Target, a LuxR C-terminal-related transcriptional regulator from Actinomycetes (possibly one domain of it): MLEHTGLSRLRVGWEAEDGQLVVSVRDDGDGALFPQALAEYRLRERLAALGGGFTVEAVPGWGTSVTARFPLVLPPAPRPDVLRGLSDRELDVLTELARGRSNRDITARLHITEHTVKFHVANILSKLGVRSRGEAAAAARTAQL

Starting design, a 71-residue minibinder: SPALIAAFIGAVISGIVDLANEYFRRRREEEERRDDREREREDRRYRERVRFIADVIRDLLREFARALRAQ

Predicted structure:
Amino acid sequence: MLEHTGLSRLRVGWEAEDGQLVVSVRDDGDGALFPQALAEYRLRERLAALGGGFTVEAVPGWGTSVTARFPLVLPPAPRPDVLRGLSDRELDVLTELARGRSNRDITARLHITEHTVKFHVANILSKLGVRSRGEAAAAARTAQL
Amino acid sequence: SPALIAAFIGAVISGIVDLANEYFRRRREEEERRDDREREREDRRYRERVRFIADVIRDLLREFARALRAQ
Repeated sequence: MLEHTGLSRLRVGWEAEDGQLVVSVRDDGDGALFPQALAEYRLRERLAALGGGFTVEAVPGWGTSVTARFPLVLPPAPRPDVLRGLSDRELDVLTELARGRSNRDITARLHITEHTVKFHVANILSKLGVRSRGEAAAAARTAQL
Repeated sequence: SPALIAAFIGAVISGIVDLANEYFRRRREEEERRDDREREREDRRYRERVRFIADVIRDLLREFARALRAQ
């Protein structure tokens, strides 16, 4: 179900699709409005902690569009025996994911390579039975990590 | 005007909260196996989640409004 409203050159729409809340924000300007400022990075972390993300499309002469997606249903907290099945490194990485940190931030905090972070994230997804980094972060937050 | 922007954001947030609550109500009507305590816990969790989502979207809209005024 799609709903929307507008103010000046700003148009906002929202709908629920396939268990996700999808919110779109569009500016009808010349494409000069680029939400890549420091605030965008903080918003990206907060979205990731909720299991979501967003995309930005800015086309010169056609405006800027931002689409944010949030899973409406969180996976349950992992059972304690599943968490105990994680290695120490996997638990460290999962804890950082729950705090909304990027792979680059995790690399710096844990003193491992970005390649190694991606490897651990993939293993965490498999062991938790979730499909995305955002779902893993959300499950970890439900477990209060 | 600041009052008009605040009313616009409020209307958007209200619409999003209504949509999310309707989604959860429909989903729960399709589930028949849970007792009332489990439903209450799940409802609290979903309301809290909707509140956090609304907060993030409110901040996003404020950033867009701020950037638009700077032009």

The site was a largely nonpolar surface formed by target strands (L10, V12, W14, L21, V23, V25, V66, F70), helical residues (F34, Y41, L43, R46, L50) and loops (T5 to L7, P71 to L74). The binder lay across it with two helices. All structures and binding outcomes here were computed, and none was measured. Each mutant was compared with the parent, meaning the best design up to that point.

## Mutant 1: G15Y and R49V

Binder G15, in helix 1, made a backbone hydrogen bond to target W14. Binder R49, in helix 2, hydrogen-bonded to the backbone of target L50 and P71 and lay against L74.

Versus the parent, the pair was predicted to bind far worse and was dropped. The complex could not be modelled with confidence. Tyrosine may have crowded W14, and valine cannot make arginine's side-chain hydrogen bonds, but either substitution could have been responsible.

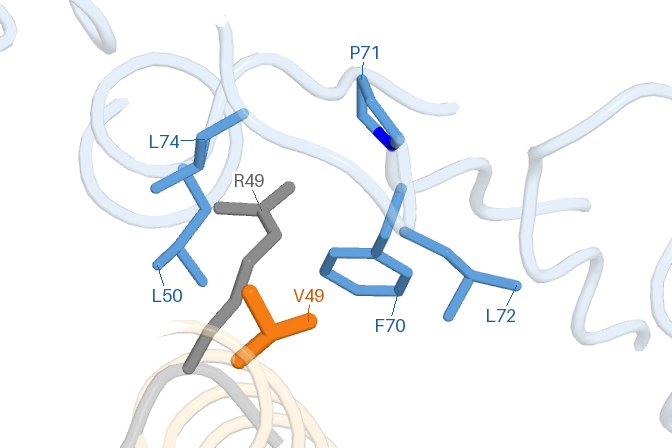
R49V, with the mutant laid onto the parent's pose near target L50, P71 and L74; the old side chain is gray, the new one orange and target residues blue. Only one of the repeated predictions is pictured each time, with dashes for its possible hydrogen bonds; a bond that most other predictions lack is treated as absent in the text.

## Mutant 2: L68R

Binder L68, near the end of helix 2, only grazed target R9 and D27.

For the L68R mutant, predicted affinity declined, so the starting design remained the parent. The arginine formed a salt bridge with target D27, and binder A67 picked up target P35. These gains do not explain the decline, though an exposed salt bridge often contributes little.

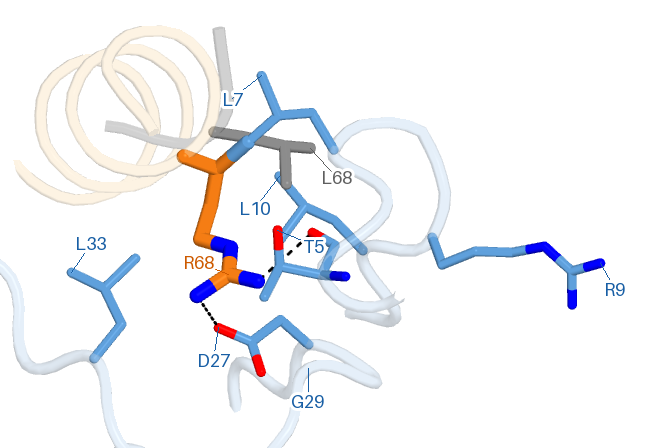
L68R beside target R9, D27 and L33.

## Mutant 3: L4M and I16W

In helix 1, binder L4 rested on target L7, and binder I16 sat against target W14, L21 and V23.

Computed binding strength for this mutant seemed far lower than for the parent, and it was discarded. No reliable pose emerged. Tryptophan may have been too bulky for the space over the strands, although its effect could not be separated from the methionine's.

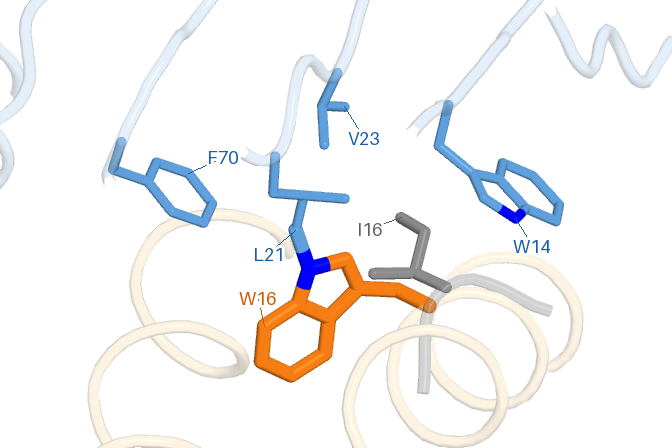
I16W among target W14, L21, V23 and F70.

## Mutant 4: E42L

Binder E42, in helix 2, had no lasting contact with the target.

Versus the parent, E42L was predicted to bind better, and it became the new parent. The leucine made no lasting contact either, so the interface offered no explanation. An indirect effect on the binder's helix or overall charge was possible.

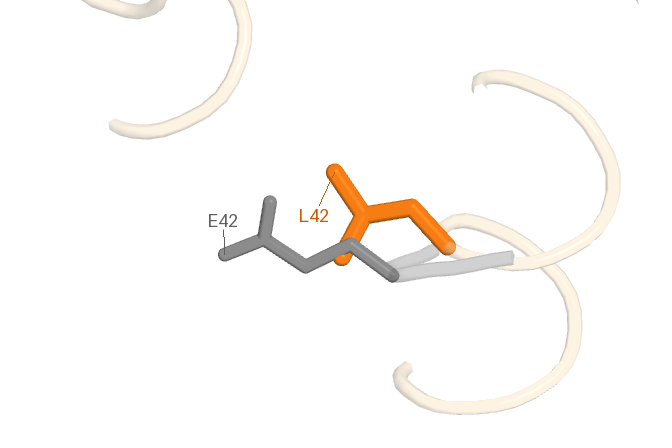
E42L, with no target residue near enough to be drawn.

## Mutant 5: A20L and F52D

Binder A20, in helix 1, just reached target L72. Binder F52, in helix 2, lay on target A49 and L50.

For this mutant, predicted affinity improved, and both substitutions were carried forward. L20 nestled against target L21 and L72, while D52 retained only L50. Binder Y46 gained target L74, but the binder lost G15's hydrogen bond to target W14, Y23's contact with target G19 and R27's with target V73. Leucine plausibly filled a nonpolar gap that alanine had left, though neither substitution was tested alone.

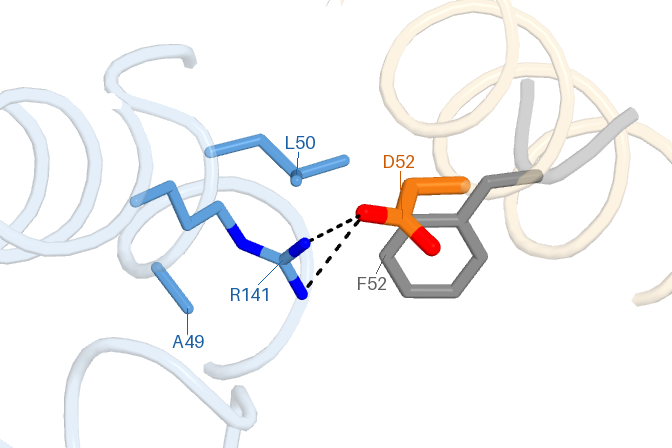
F52D near target A49, L50 and R141.

## Mutant 6: I16V and D35S

Binder I16 now leaned on target W14 alone, and D35, in the binder's loop, had no persistent target contact.

Modelled binding strength for this mutant seemed level with the parent, which was kept. V16 still met W14, and S35 stayed clear of the target. Binder G15 regained its hydrogen bond, and binder F64 and L68 reached target F34 and L10, respectively. A smaller branched side chain apparently sufficed at position 16.

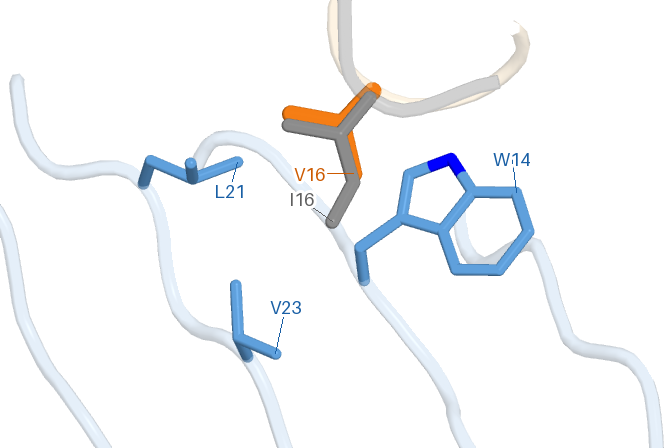
I16V beside target W14, L21 and V23.

## Mutant 7: L68R

In the current parent, binder L68 rested against target L33.

Versus this parent, L68R was predicted to bind about equally well and was not adopted. The arginine kept the L33 contact and again paired with target D27. Its aliphatic stem may have stood in for leucine, but the salt bridge brought no predicted gain in either background.

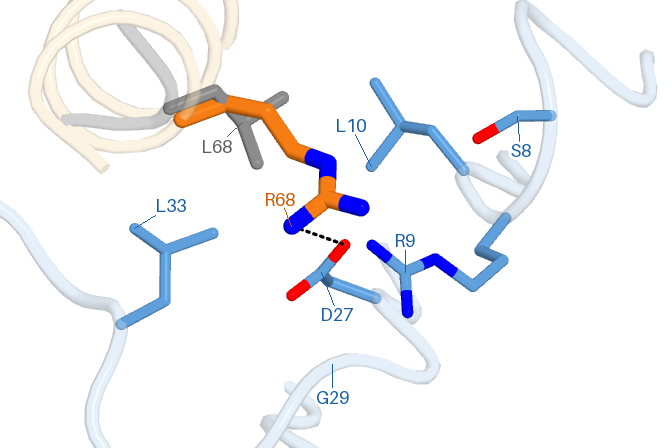
L68R with target R9, D27 and L33.

## Mutant 8: D55N

Binder D55, in helix 2, made only glancing contact with target R46.

For the D55N mutant, predicted affinity held steady, and the parent was unchanged. Asparagine brushed R46 just as lightly, and binder L68 picked up target L10. The negative charge at position 55 was probably doing little, despite the arginine nearby.

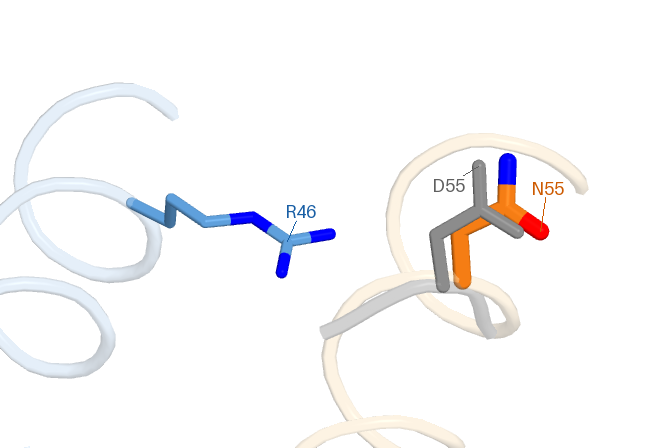
D55N next to target R46.

## Mutant 9: L19V

Binder L19, in helix 1, lay across target W14, E15 and A16.

Computed binding strength for the L19V mutant seemed on a par with the parent, which stayed in place. Valine kept W14 and A16 but lost E15, while binder L68 reached target L10. The shorter side chain evidently covered enough of this nonpolar patch.

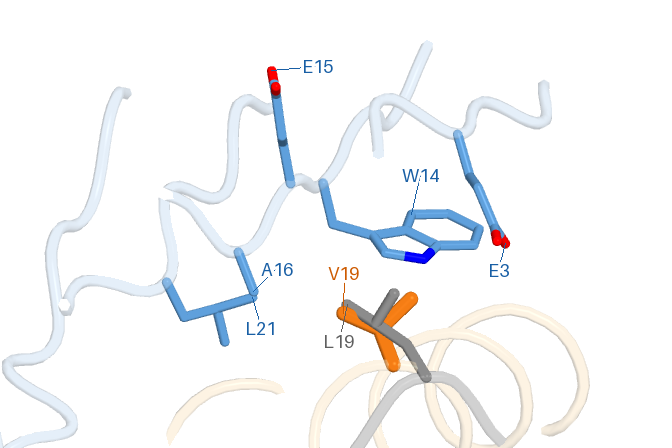
L19V over target W14, E15 and A16.

## Mutant 10: G15Q and R45N

Binder G15 lightly touched target W14, and binder R45, in helix 2, lay against target L74 and T142.

Versus the parent, the pair was predicted to bind about as well, and neither substitution was retained. Q15 settled on W14 as binder L19 lost it, N45 only skimmed L74 and T142, and binder L68 gained target L10. Position 15 could therefore hold more than glycine, although a gain there might have masked a loss at 45.

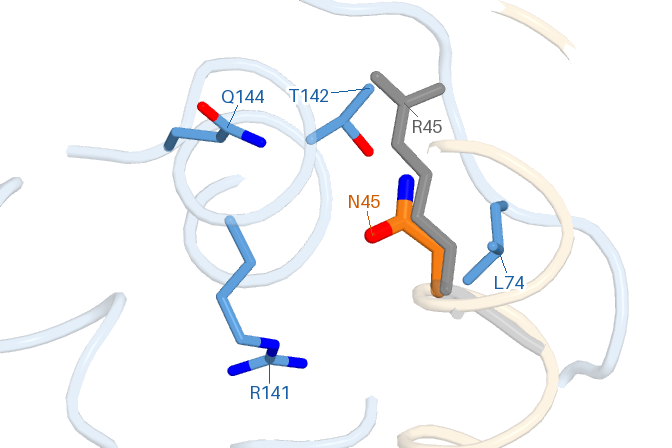
R45N near target L74 and T142.

## Mutant 11: R45E and L60A

Binder R45 contacted target L74 and T142. Binder L60, further along helix 2, sat against target L43 and V66.

For this mutant, predicted affinity declined, and it was set aside. E45 lost steady contact with the target, and A60 scarcely reached L43. Other contacts shifted, with binder L20 leaving target L72 and binder V56 trading target F70 for L50. Alanine probably left a hollow in the nonpolar interface, but the charge reversal at 45 may also have contributed.

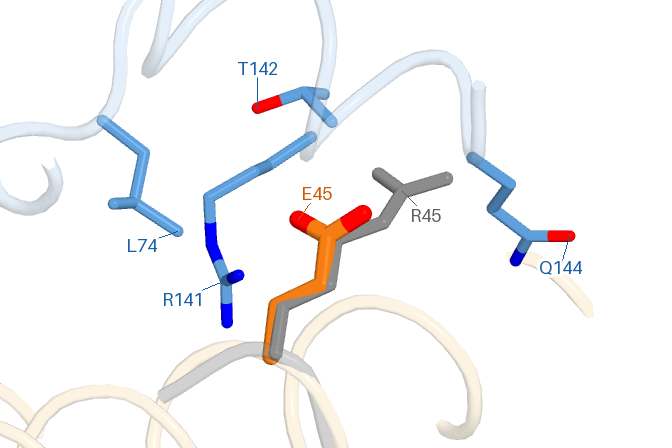
R45E near target L74, R141 and T142.

## Mutant 12: E63A

Binder E63, in helix 2, pressed against target A39 and L43.

Modelled binding strength for the E63A mutant seemed higher than for the parent, so it became the new parent. Alanine met target A37 and Y41, while binder D59 gained target Y41 and binder L60 gained target F34. Removing a carboxylate from nonpolar surroundings likely let the helices fit more closely. The predicted gain came even though binder V56 lost target L47 and binder R37 approached the like-charged target R99.

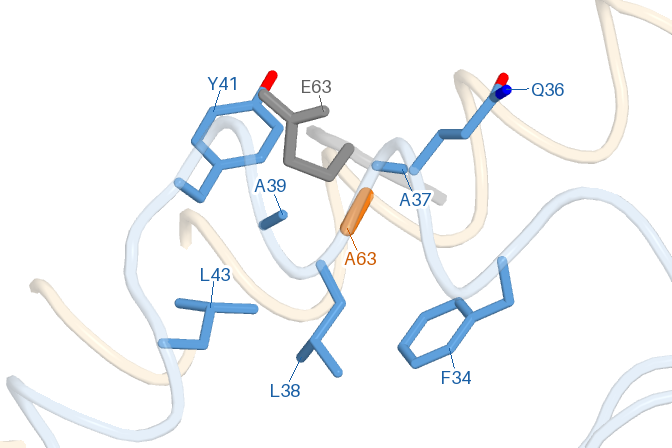
E63A among target A37, A39, Y41 and L43.

## Mutant 13: F8L and Y23S

In helix 1, binder F8 spanned target T5, G6, L7, L10 and V12, and binder Y23 rested on target L72.

Versus the parent, the pair was predicted to bind worse and was dropped. L8 retained only L10, and S23 hardly reached L72. Binder L20 also lost target L72, though binder R27 moved onto it. Both substitutions replaced an aromatic ring with something smaller, so lost nonpolar coverage at either end of the helix was a likely cause.

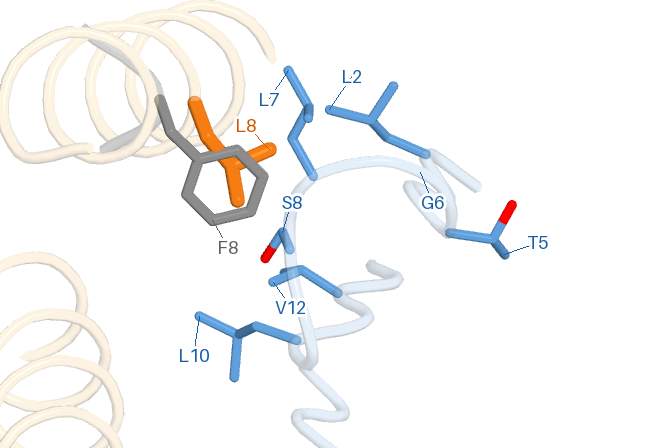
F8L near target T5, G6, L7, L10 and V12.

## Mutant 14: F8I and L60E

Binder F8 covered the target patch from T5 to V12, and binder L60 was now surrounded by target V25, F34, L43 and V66.

For this mutant, predicted affinity fell sharply, and the parent was kept. I8 touched target L2 and T5 instead. E60 kept only L43 of the old neighbours and formed a salt bridge with target R46, while binder D52 paired with target R141. The new ion pairs probably could not repay the nonpolar contact lost at 8 and 60, whose separate effects were unknown.

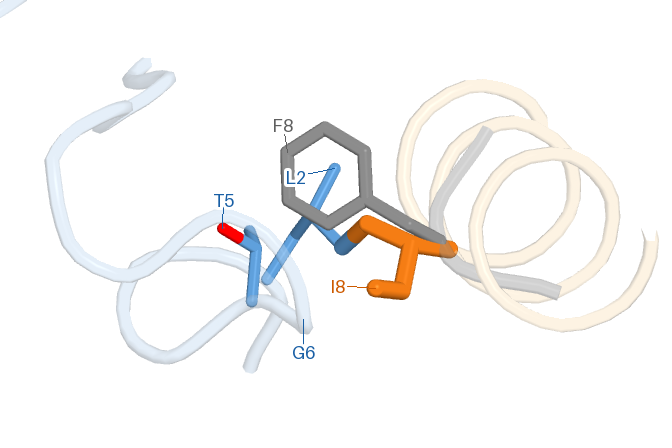
F8I near target L2, T5 and G6, with the parent binder laid onto the new pose.

## Mutant 15: I53W

Binder I53, in helix 2, sat on target F70.

Computed binding strength for the I53W mutant seemed lower than for the parent, and it was not kept. Tryptophan reached target L50, F70, P71 and L72, but binder L20 and F24 both lost L72. The large ring appeared to win its contacts by displacing helix 1 from that target loop.

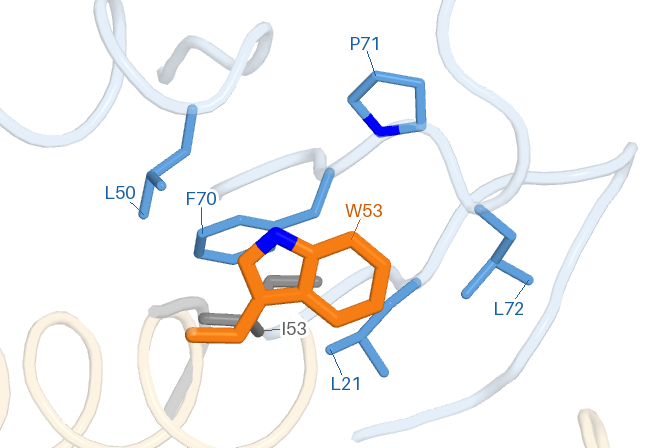
I53W among target L50, F70, P71 and L72.

## Mutant 16: L19I

In this parent, binder L19 contacted only target A16.

Versus the parent, L19I was predicted to bind about equally well and was not carried forward. Isoleucine touched target W14 as well as A16. Together with the valine result, this suggested that position 19 accepted aliphatic side chains of varied shape.

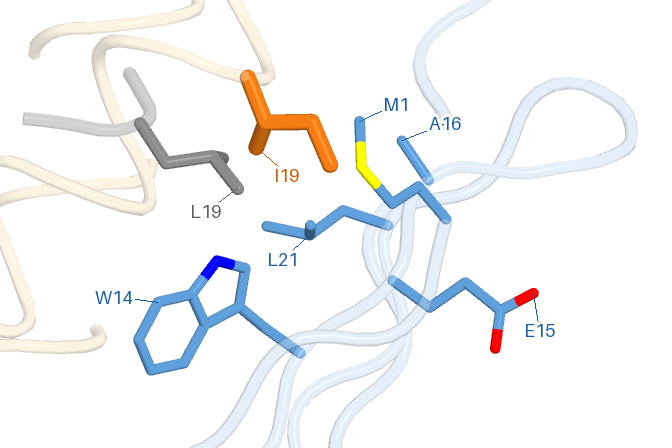
L19I beside target W14 and A16.

## Mutant 17: L61R

Binder L61, in helix 2, lay against target V12 and V25.

For the L61R mutant, predicted affinity dropped steeply, and the parent remained. Arginine found no stable target contact. Binder F8 lost target T5 and G6, and binder I57 lost target V23, although binder I16 and A67 gained contacts. The valines offered no partner for a charge, so the arginine probably turned away and disturbed the surrounding fit.

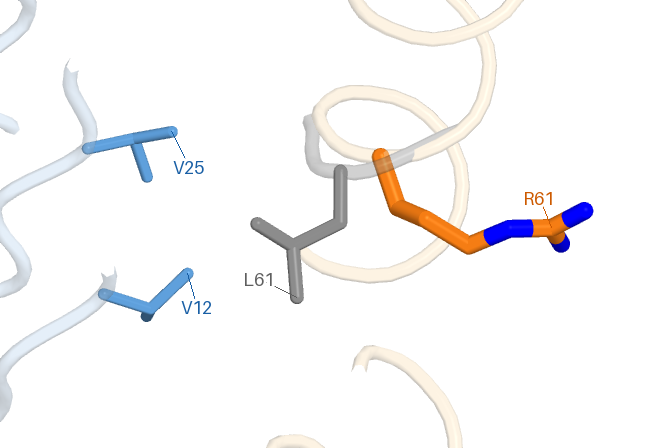
L61R near target V12 and V25.

## Mutant 18: I53L

Binder I53 had target F70 as its contact.

Modelled binding strength for the I53L mutant seemed level with the parent, which was retained. Leucine stayed on F70. Binder V56 gained target L47 and L50, while binder L20 lost target L72 and binder R45 lost a hydrogen bond to the backbone of target P75. Unlike tryptophan, leucine left binder F24 on L72, suggesting that size mattered more here than branching.

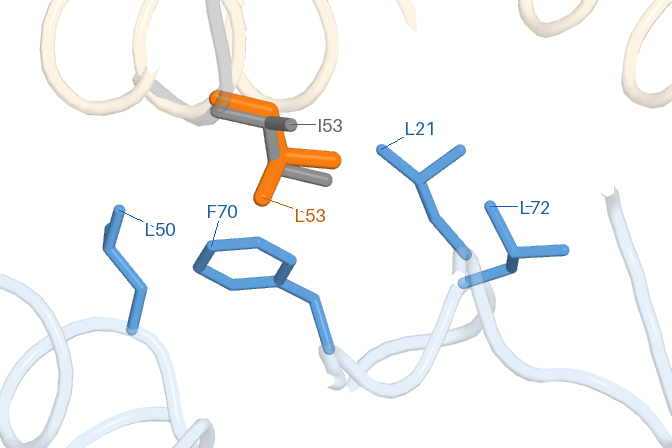
I53L beside target L50, F70 and L72.

## Mutant 19: F8Y and L68T

Binder F8 lay over target T5, G6, L7, L10 and V12, and binder L68 rested on target R9 and D27.

Versus the parent, the pair was predicted to bind worse and was discarded. Y8 kept L10 and V12 but lost the loop from T5 to L7, while T68 hydrogen-bonded to D27. The tyrosine hydroxyl may have pushed the ring off that loop, though the threonine could have shared the blame.

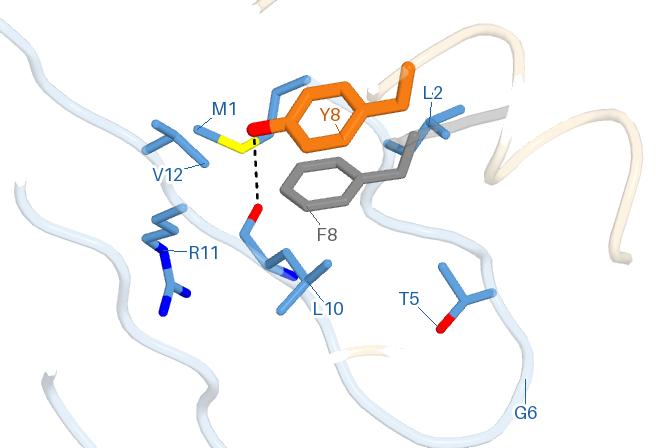
F8Y near target T5, G6, L10 and V12.

## The final design

The best design was mutant 12, carrying A20L, E42L, F52D and E63A. It was predicted to bind far better than the starting design, and its interface was modelled with confidence.

Final sequence: SPALIAAFIGAVISGIVDLLNEYFRRRREEEERRDDRERERLDRRYRERVRDIADVIRDLLRAFARALRAQ

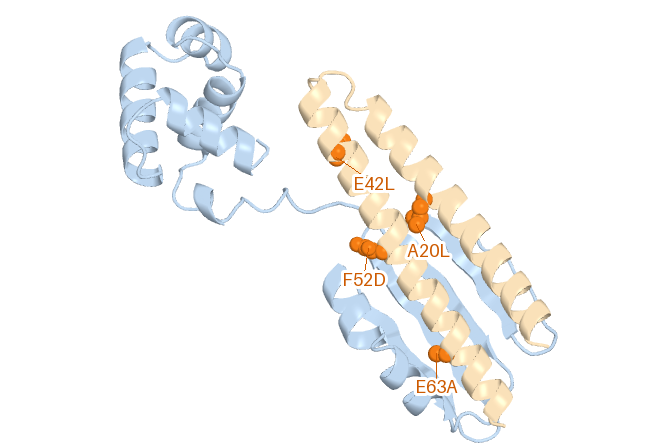
The whole final complex, with the target pale blue, the binder pale orange and side chains that differ from the start as orange spheres.

## What the target wanted

The predictions favored a continuous nonpolar face of well-fitted side chains. In binder helix 2, I53, V56, I57, L60, L61 and F64 covered the target's strands and adjoining helices. Medium aliphatic side chains suited positions 53, 60 and 61, and alanine was preferred to glutamate at 63, against target A37 and Y41.

In binder helix 1, the predictions favored phenylalanine at 8, although every replacement came with a second substitution. Binder V12 and I16 covered target W14, and binder L20, Y23 and F24 gathered around target L72. Positions 16 and 19 tolerated valine.

Polar contacts ringed this face in the final model. Binder R49 hydrogen-bonded to the backbone of target L50 and P71, and binder D59 and R66 formed salt bridges with target R46 and E40, respectively. Their individual worth was not isolated. The predictions also favored L42, away from the interface, for no visible reason.

The predictions argued most directly against arginine at binder position 61 and tryptophan at 53. Paired substitutions also cautioned against alanine or glutamate at 60 and large aromatic rings at 15 or 16. New polar bonds to target D27 never came with a predicted gain, and extra contacts were a poor guide when they displaced the existing nonpolar fit.